A two-helix minibinder for a helix-turn-helix domain

The starting design was a 63-residue minibinder that laid two helices against a helix-turn-helix domain protein from Planctomycetia. Every structure and effect described here was computed by a predictive model, not measured.

Target: MADLLLRDIDPDELRAGIVADVLAALRPVLFGLSEPRLVGGDRMAELAGVSRPTIDRAVRDGLIPSVLIGRRRLFDPQRVIDSLSSAGESRA

Starting design: HSRRTQILLGLTRYAIRKLKEDLREVNREIREEGGPSKATERRRKRIKRDLRMIKGDEKRLEQ

This is the structural model for those sequences.
């Protein structure tokens, strides 16, 4: 059985736990700052070949991954592209 | 052509649909309030601008 701490948490604490898990998974990538892999929304839209509002809607509706670092929303272009490619193949 | 392009077209068309829903909602709010407030009119202008941009994305992806 899992520890009681995680299983008894209300929905708000569960969301905070998910955010913390995402940040922890990204810490090793961020500490590897030998290359800037995270980009802002404008650059992400440019790389994807769409306008910024298309990216913003996709983020709002949970269709592409993003992370909050401080108060900025950032994207890993490779993870965004992988997410979009997987969506097109996963239900073939 | 490519699968990436087809997925981006789907995303773009989805976004157009949702923004049209947002526009209908804002227009309803304006009617119920007896006219646009400054904030509601600004939001309507932003939605229309975003729709124009996303429709441009759709046209380029369809080529």
């Amino acid at each position: 059985m899992a520890d009681l701490l995680l299983r008894d948490i209300d929905p708000d604490e569960l969301r905070a736990g998910i955010v913390a898990d995402v940040l922890a998974a990204l810490r090793p990538v961020l500490f590897g700052l030998s290359e800037p892999r995270l980009v802002g929304g404008d650059r992400m839209a440019e790389l994807a070949g769409v306008s910024r509002p298309t990216i913003d809607r996709a983020v709002r509706d949970g269709l592409i991954p993003s992370v909050l670092i401080g108060r900025r929303r950032l994207f890993d272009p490779q993870r965004v592209i992988d997410s979009l490619s997987s969506a097109g193949e996963s239900r073939a | 052509h490519s699968r990436r392009t087809q997925i981006l077209l789907g995303l773009t068309r989805y976004a157009i649909r949702k923004l049209k829903e947002d526009l209908r909602e804002v227009n309803r709010e304006i009617r119920e309030e007896g006219g646009p407030s400054k904030a509601t009119e600004r939001r309507r202008k932003r939605i229309k601008r975003d729709l124009r941009m996303i429709k441009g994305d759709e046209k380029r992806l369809e080529q």

Along the binder's first helix, R3 paired with target E89, I7 lay against target L84, and L11 against target T54 and A58. Farther on, Y14 hydrogen-bonded to target D61, while A15, K18 and D22 gathered around target R57. The second helix used D50, M53, I54 and D57 to cover target V50 through T54, where a loop runs into a helix. Each mutant was built on and compared with the reference, the best design so far.

1. D57L replaced a second-helix aspartate that touched target V50 and hydrogen-bonded to target S51 and T54. After this substitution, the binder showed a predicted loss in affinity relative to the reference. The leucine could not be placed reliably, but it is similar in size and cannot form those hydrogen bonds, which may explain the loss.

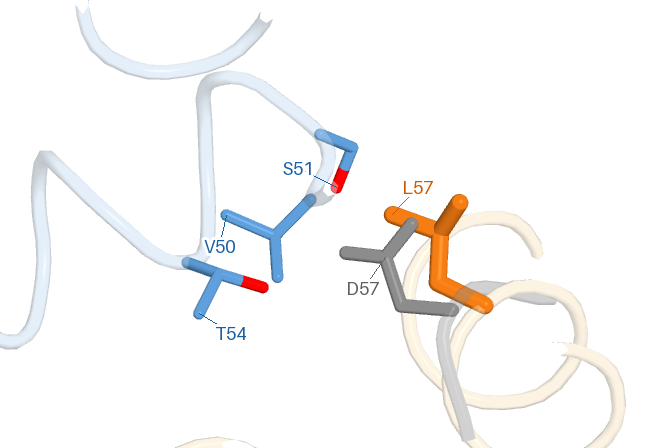
D57L overlaid on the reference pose, with the old side chain in gray, the new one in orange, and target V50, S51 and T54 in blue. Each close-up shows one of several predicted models, with close polar atoms joined by dashes; some don't hold up in repeat predictions, and the text doesn't count them.

2. D57M put a flexible methionine in place of the same aspartate, which engaged both the backbone and side chain of target S51. Modelled binding suffered badly. No trustworthy pose emerged, suggesting that flexibility could not make up for missing polar contacts.

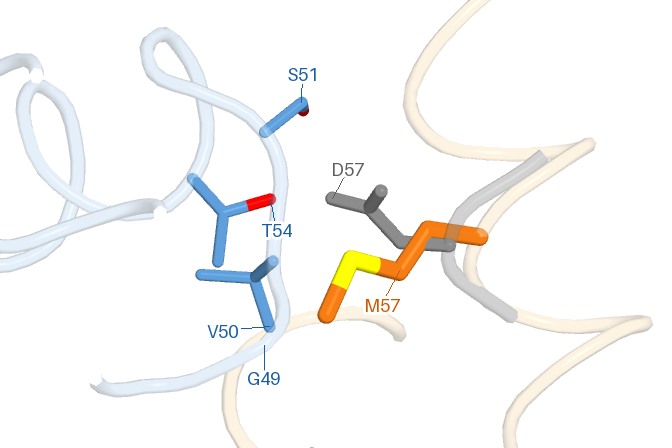
D57M overlaid on the reference pose beside target G49, V50, S51 and T54.

3. D57Q offered target S51 and T54 a longer, neutral amide instead of the carboxylate. Versus the reference, this mutant was predicted to be much the weaker binder. Its placement was uncertain, but polarity alone was apparently insufficient.

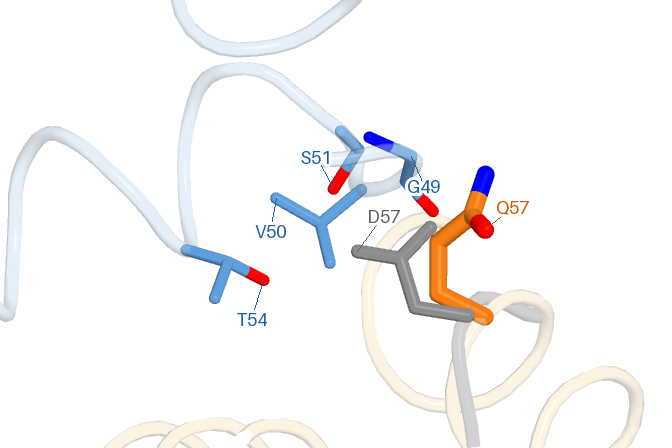
D57Q superimposed on the reference near target G49, V50, S51 and T54.

4. D50E lengthened a second-helix acid that rested on target P53. The binder showed a large loss in computed affinity. There was no dependable pose to inspect; since the charge was preserved, the extra reach may have fitted poorly beside the proline.

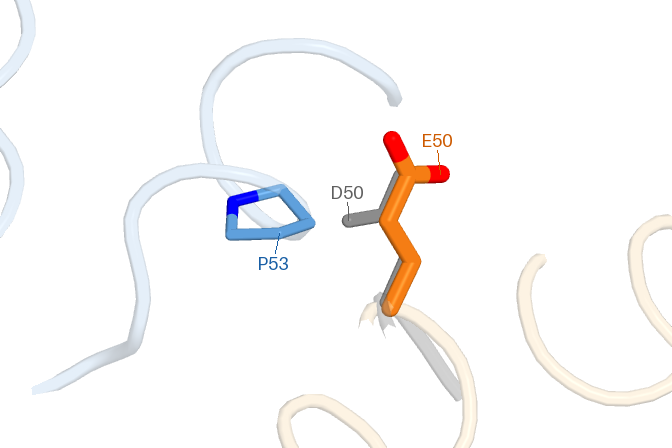
D50E next to target P53.

5. L19Y changed a first-helix leucine that only grazed target R57. Predicted binding improved greatly, and this mutant became the reference. The tyrosine settled against that arginine, probably because a broad aromatic ring offers its long side chain more surface than leucine can.

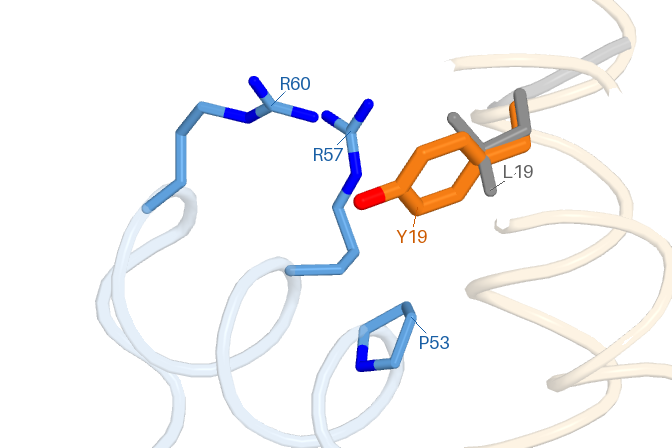
L19Y with target P53, R57 and R60.

6. R3K altered an arginine near the binder's N-terminus that now only brushed target E89. The mutant was predicted to bind about as well as the reference, so R3 stayed. Lysine formed a salt bridge with E89, but such a pair at the rim of an interface may be worth little in competition with water.

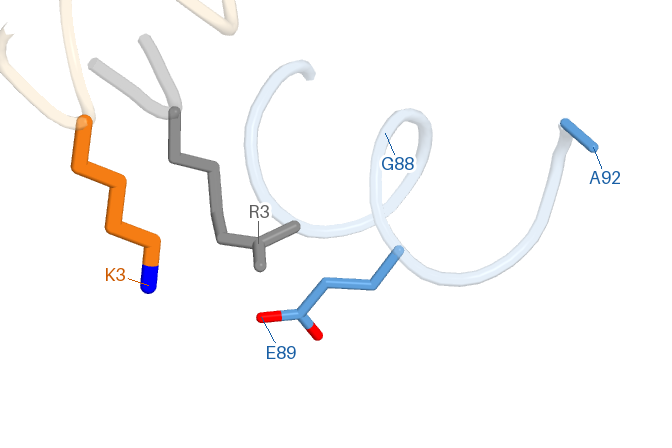
R3K with target G88, E89 and A92.

7. I54F exchanged a second-helix isoleucine lying against target P53 for phenylalanine. After the substitution, predicted affinity fell far below that of the reference. The complex could not be modelled with confidence; the ring was plausibly too bulky for this spot.

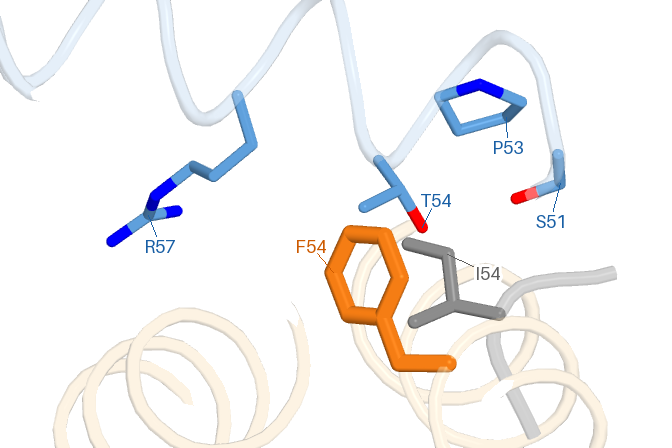
I54F near target S51, P53, T54 and R57.

8. I54T made that same neighbor of target P53 smaller and more polar. Computed binding improved, and the substitution joined L19Y in the reference. The binder's new threonine touched both target P53 and target T54, while binder Y19 gained contact with P53 and a hydrogen bond to its backbone. A smaller side chain may have let the binder sit closer, consistent with the phenylalanine result.

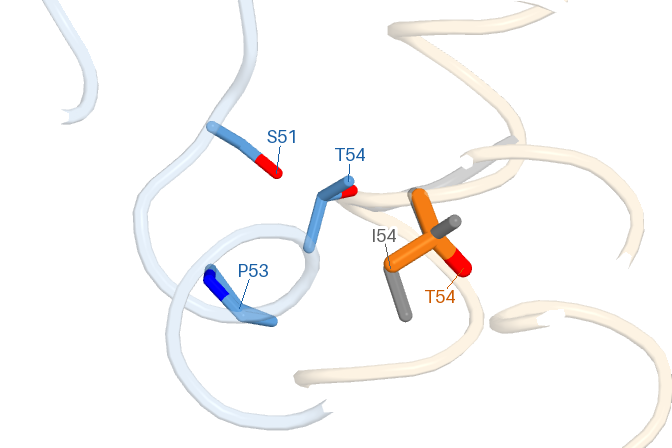
I54T with target S51, P53 and T54, the previous binder overlaid on the new pose.

9. D57M was tried on the updated reference, whose aspartate still met target V50, S51 and T54. The mutant was predicted to be a far weaker binder. It had no reliable pose, and the gains nearby had apparently not made the aspartate's hydrogen bonds dispensable.

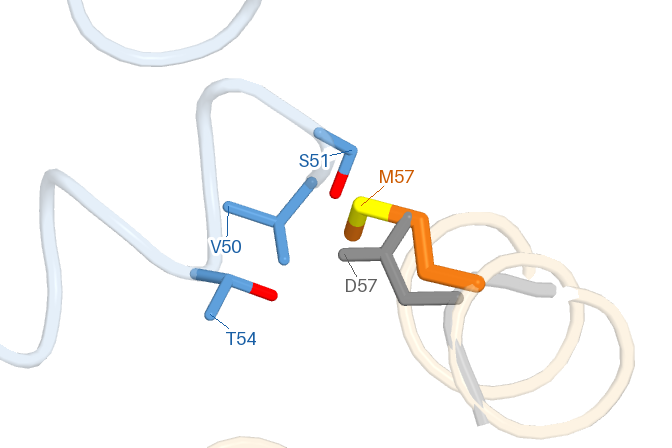
D57M overlaid on the reference pose beside target V50, S51 and T54.

10. D57N kept the shape of the residue bonded to target S51 and T54 but removed its charge. The binder showed a steep loss in predicted affinity. With no convincing pose, the reason is an inference: the start of a helix, with its free backbone NH groups and here two hydroxyls, probably suits a carboxylate better than an amide.

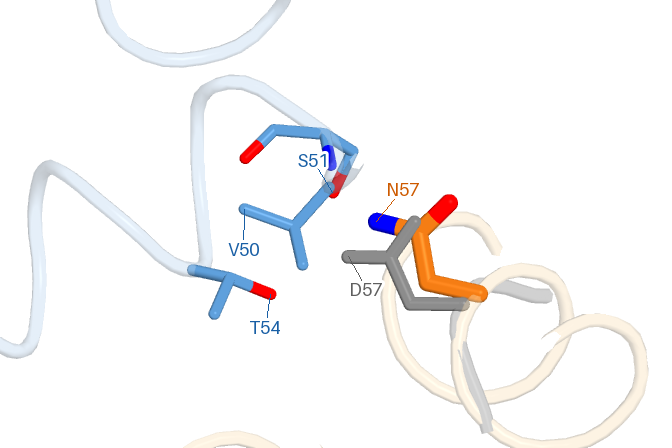
D57N superimposed on the reference near target V50, S51 and T54.

11. I7N replaced a first-helix isoleucine in contact with target L84 and G88. Modelled binding was essentially unaffected, and I7 was retained. Asparagine still touched L84 and hydrogen-bonded to its backbone. Binder L8 also reached L84, while binder L11 traded target T54 for target L63. These adjustments may have offset the lost hydrophobic surface.

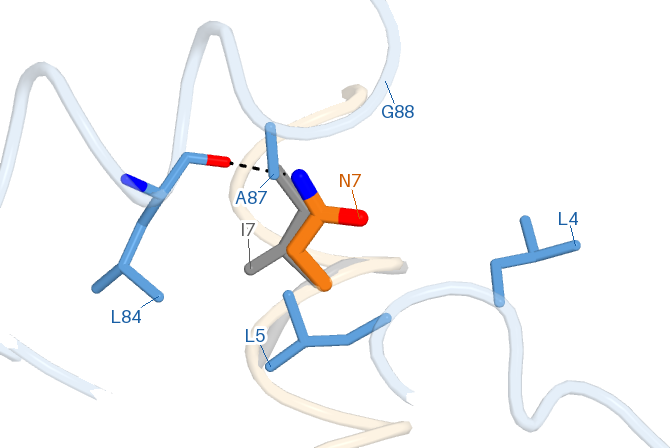
I7N near target L84, A87 and G88, the previous binder overlaid on the new pose.

12. L8Y enlarged a first-helix leucine that scarcely reached target A48 and V50. The mutant was predicted to be the stronger binder and became the reference. Tyrosine lay against target A48, I81 and L84, and binder R4 and I7 picked up contacts with I81, although binder D22 lost its salt bridge to target R60. Fuller coverage of this hydrophobic patch was the likely benefit.

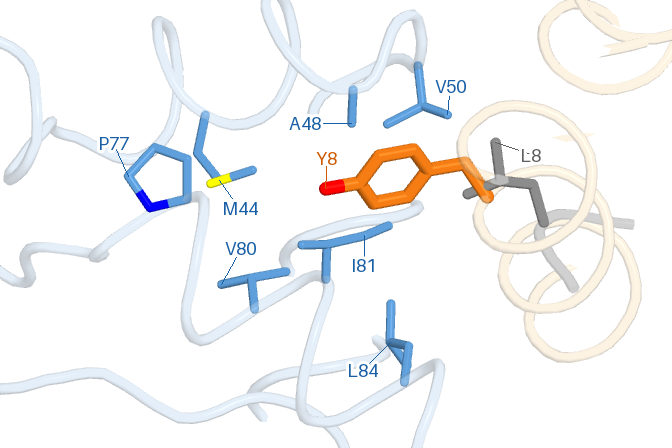
L8Y among target M44, A48, V50, P77, V80, I81 and L84.

13. R60K shortened a second-helix arginine that skimmed target G49, V50 and S51. The binder showed parity in predicted affinity, leaving the reference unchanged. Lysine made only glancing contact with G49, so neither residue seemed to contribute much.

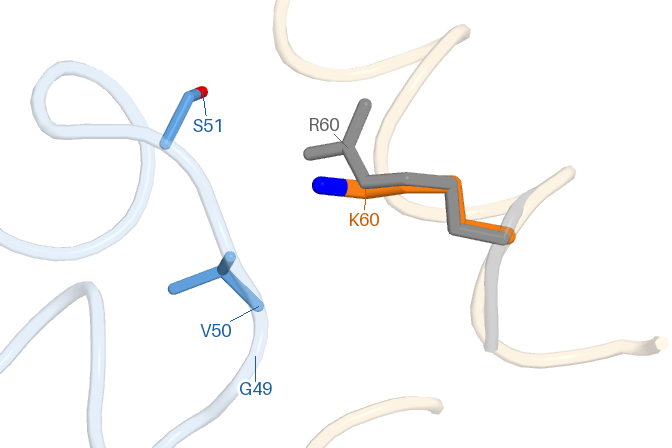
Binder R60K beside target G49, V50 and S51.

14. R4N swapped a first-helix arginine resting on target I81 for asparagine. Computed binding hardly moved, and R4 stayed. The I81 contact survived, binder R3 gained a hydrogen bond to target S85, and binder D22 recovered its salt bridge to target R60. The contacts do not explain why these additions brought no benefit.

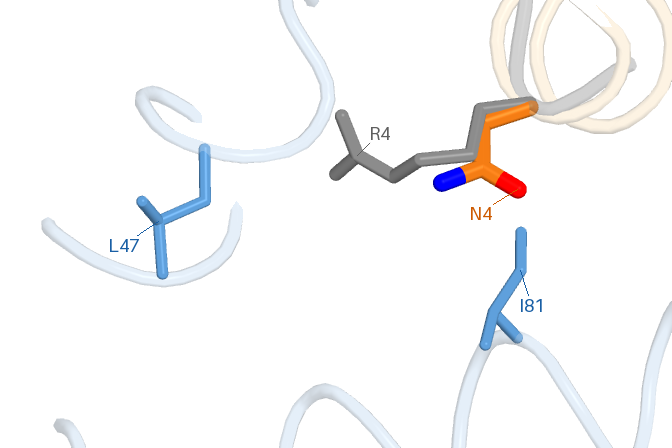
R4N with target L47 and I81.

15. R3Q neutralized the arginine that, in this reference, formed a salt bridge with target E89. The mutant was predicted to be an equally good binder and was not carried forward. Glutamine made no lasting contact with the target, further evidence that this peripheral pair mattered little.

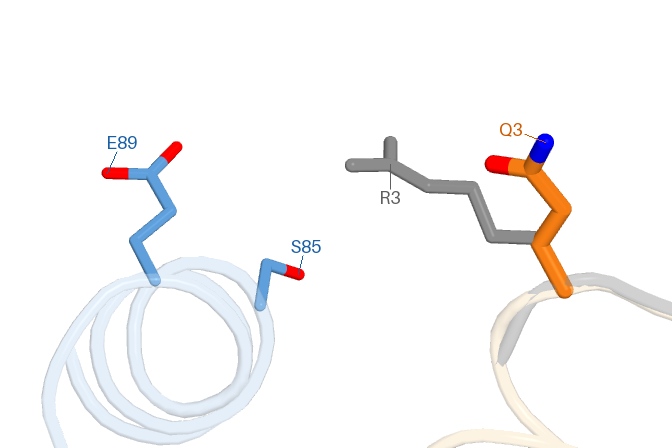
R3Q with target S85 and E89.

16. K18R changed a first-helix lysine lying alongside target R57. Afterward, predicted affinity was level with the reference, so K18 remained. The new arginine kept that contact and formed a salt bridge with target D61, but its positive charge sat close to R57, perhaps cancelling the attraction.

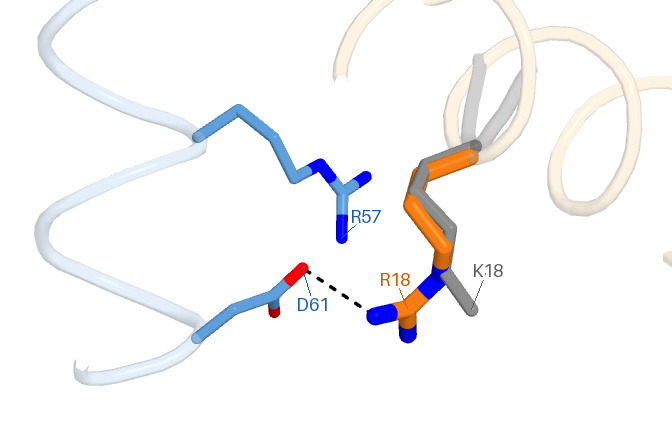
K18R with target R57 and D61.

17. K18E reversed the charge of the same lysine beside target R57. Modelled binding was about the same, and the reference stood. Glutamate lay against R57 and paired with it, but also approached the negative D61 of the target. With opposite charges side by side, either sign seemed to earn an attraction and a repulsion.

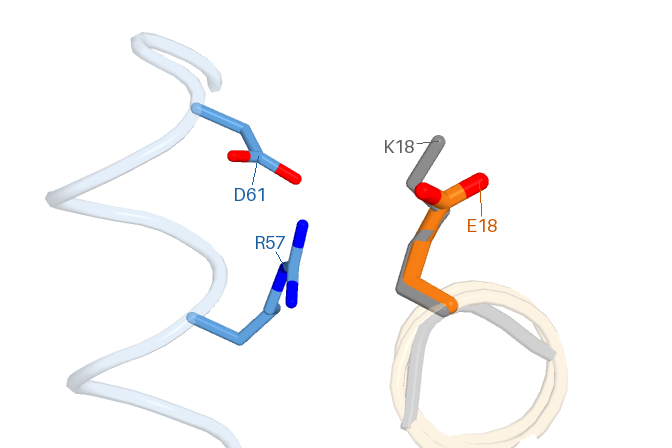
K18E with target R57 and D61.

18. D57S put a small hydroxyl in place of the carboxylate bonded to target S51 and T54. Versus the reference, the mutant was expected to bind far more weakly. Its pose was unresolved; serine presumably lacked the charge and reach to maintain the network.

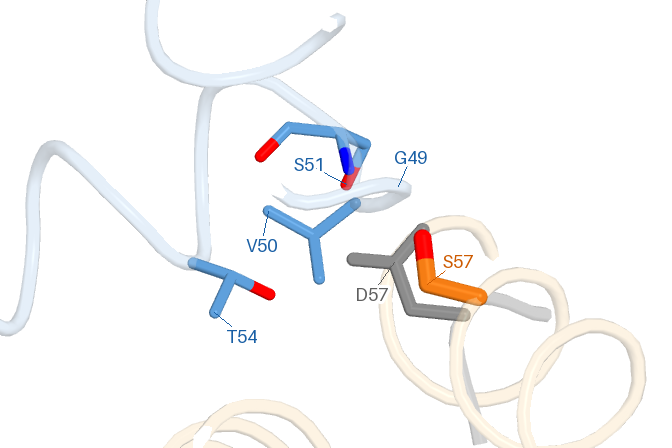
D57S overlaid on the reference pose beside target G49, V50, S51 and T54.

19. D57N was repeated with binder Y8 now present and the aspartate still engaging target V50, S51 and T54. The binder showed a large predicted loss in affinity. Again it could not be positioned reliably, suggesting that better packing on the first helix could not replace this charge on the second.

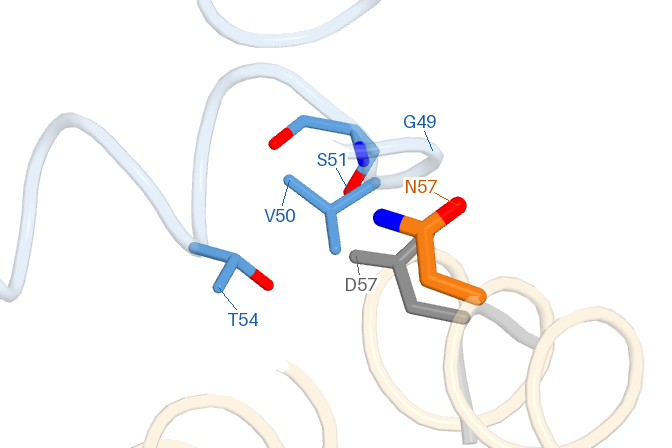
D57N superimposed on the reference near target G49, V50, S51 and T54.

The best design was L8Y/L19Y/I54T, which had a confidently modelled interface and was predicted to bind far better than the start.

Final design: HSRRTQIYLGLTRYAIRKYKEDLREVNREIREEGGPSKATERRRKRIKRDLRMTKGDEKRLEQ

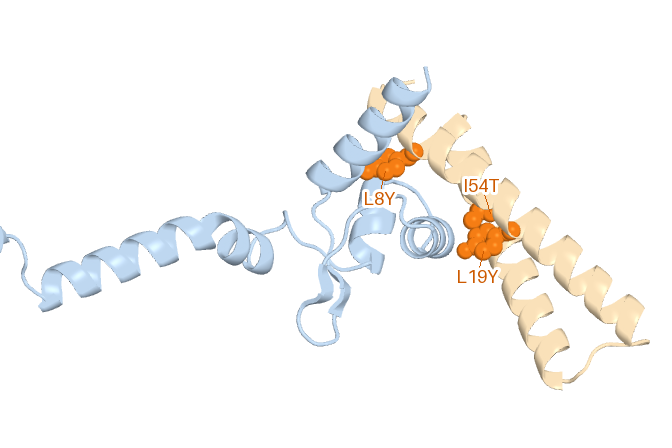
The final complex, with the target in pale blue, the binder in pale orange and the L8Y/L19Y/I54T side chains as orange spheres.

Against this target, the predictions favor an aspartate at binder position 57, hydrogen-bonded to target S51 and T54. Leucine, methionine, glutamine, asparagine and serine all fared worse there. Around target P53 they favor compact side chains, with aspartate at binder position 50 and threonine at 54, and argue against added length or bulk.

On the first helix, the predictions favor tyrosines where leucines fell short of the surface: Y19 against target R57 and P53, and Y8 on the hydrophobic patch of target A48, I81 and L84. Binder L11 and Y14 also sit in the interface but were never varied. Positions 3, 4, 7, 18 and 60 tolerated the substitutions tried, and new salt bridges from them brought no predicted gain.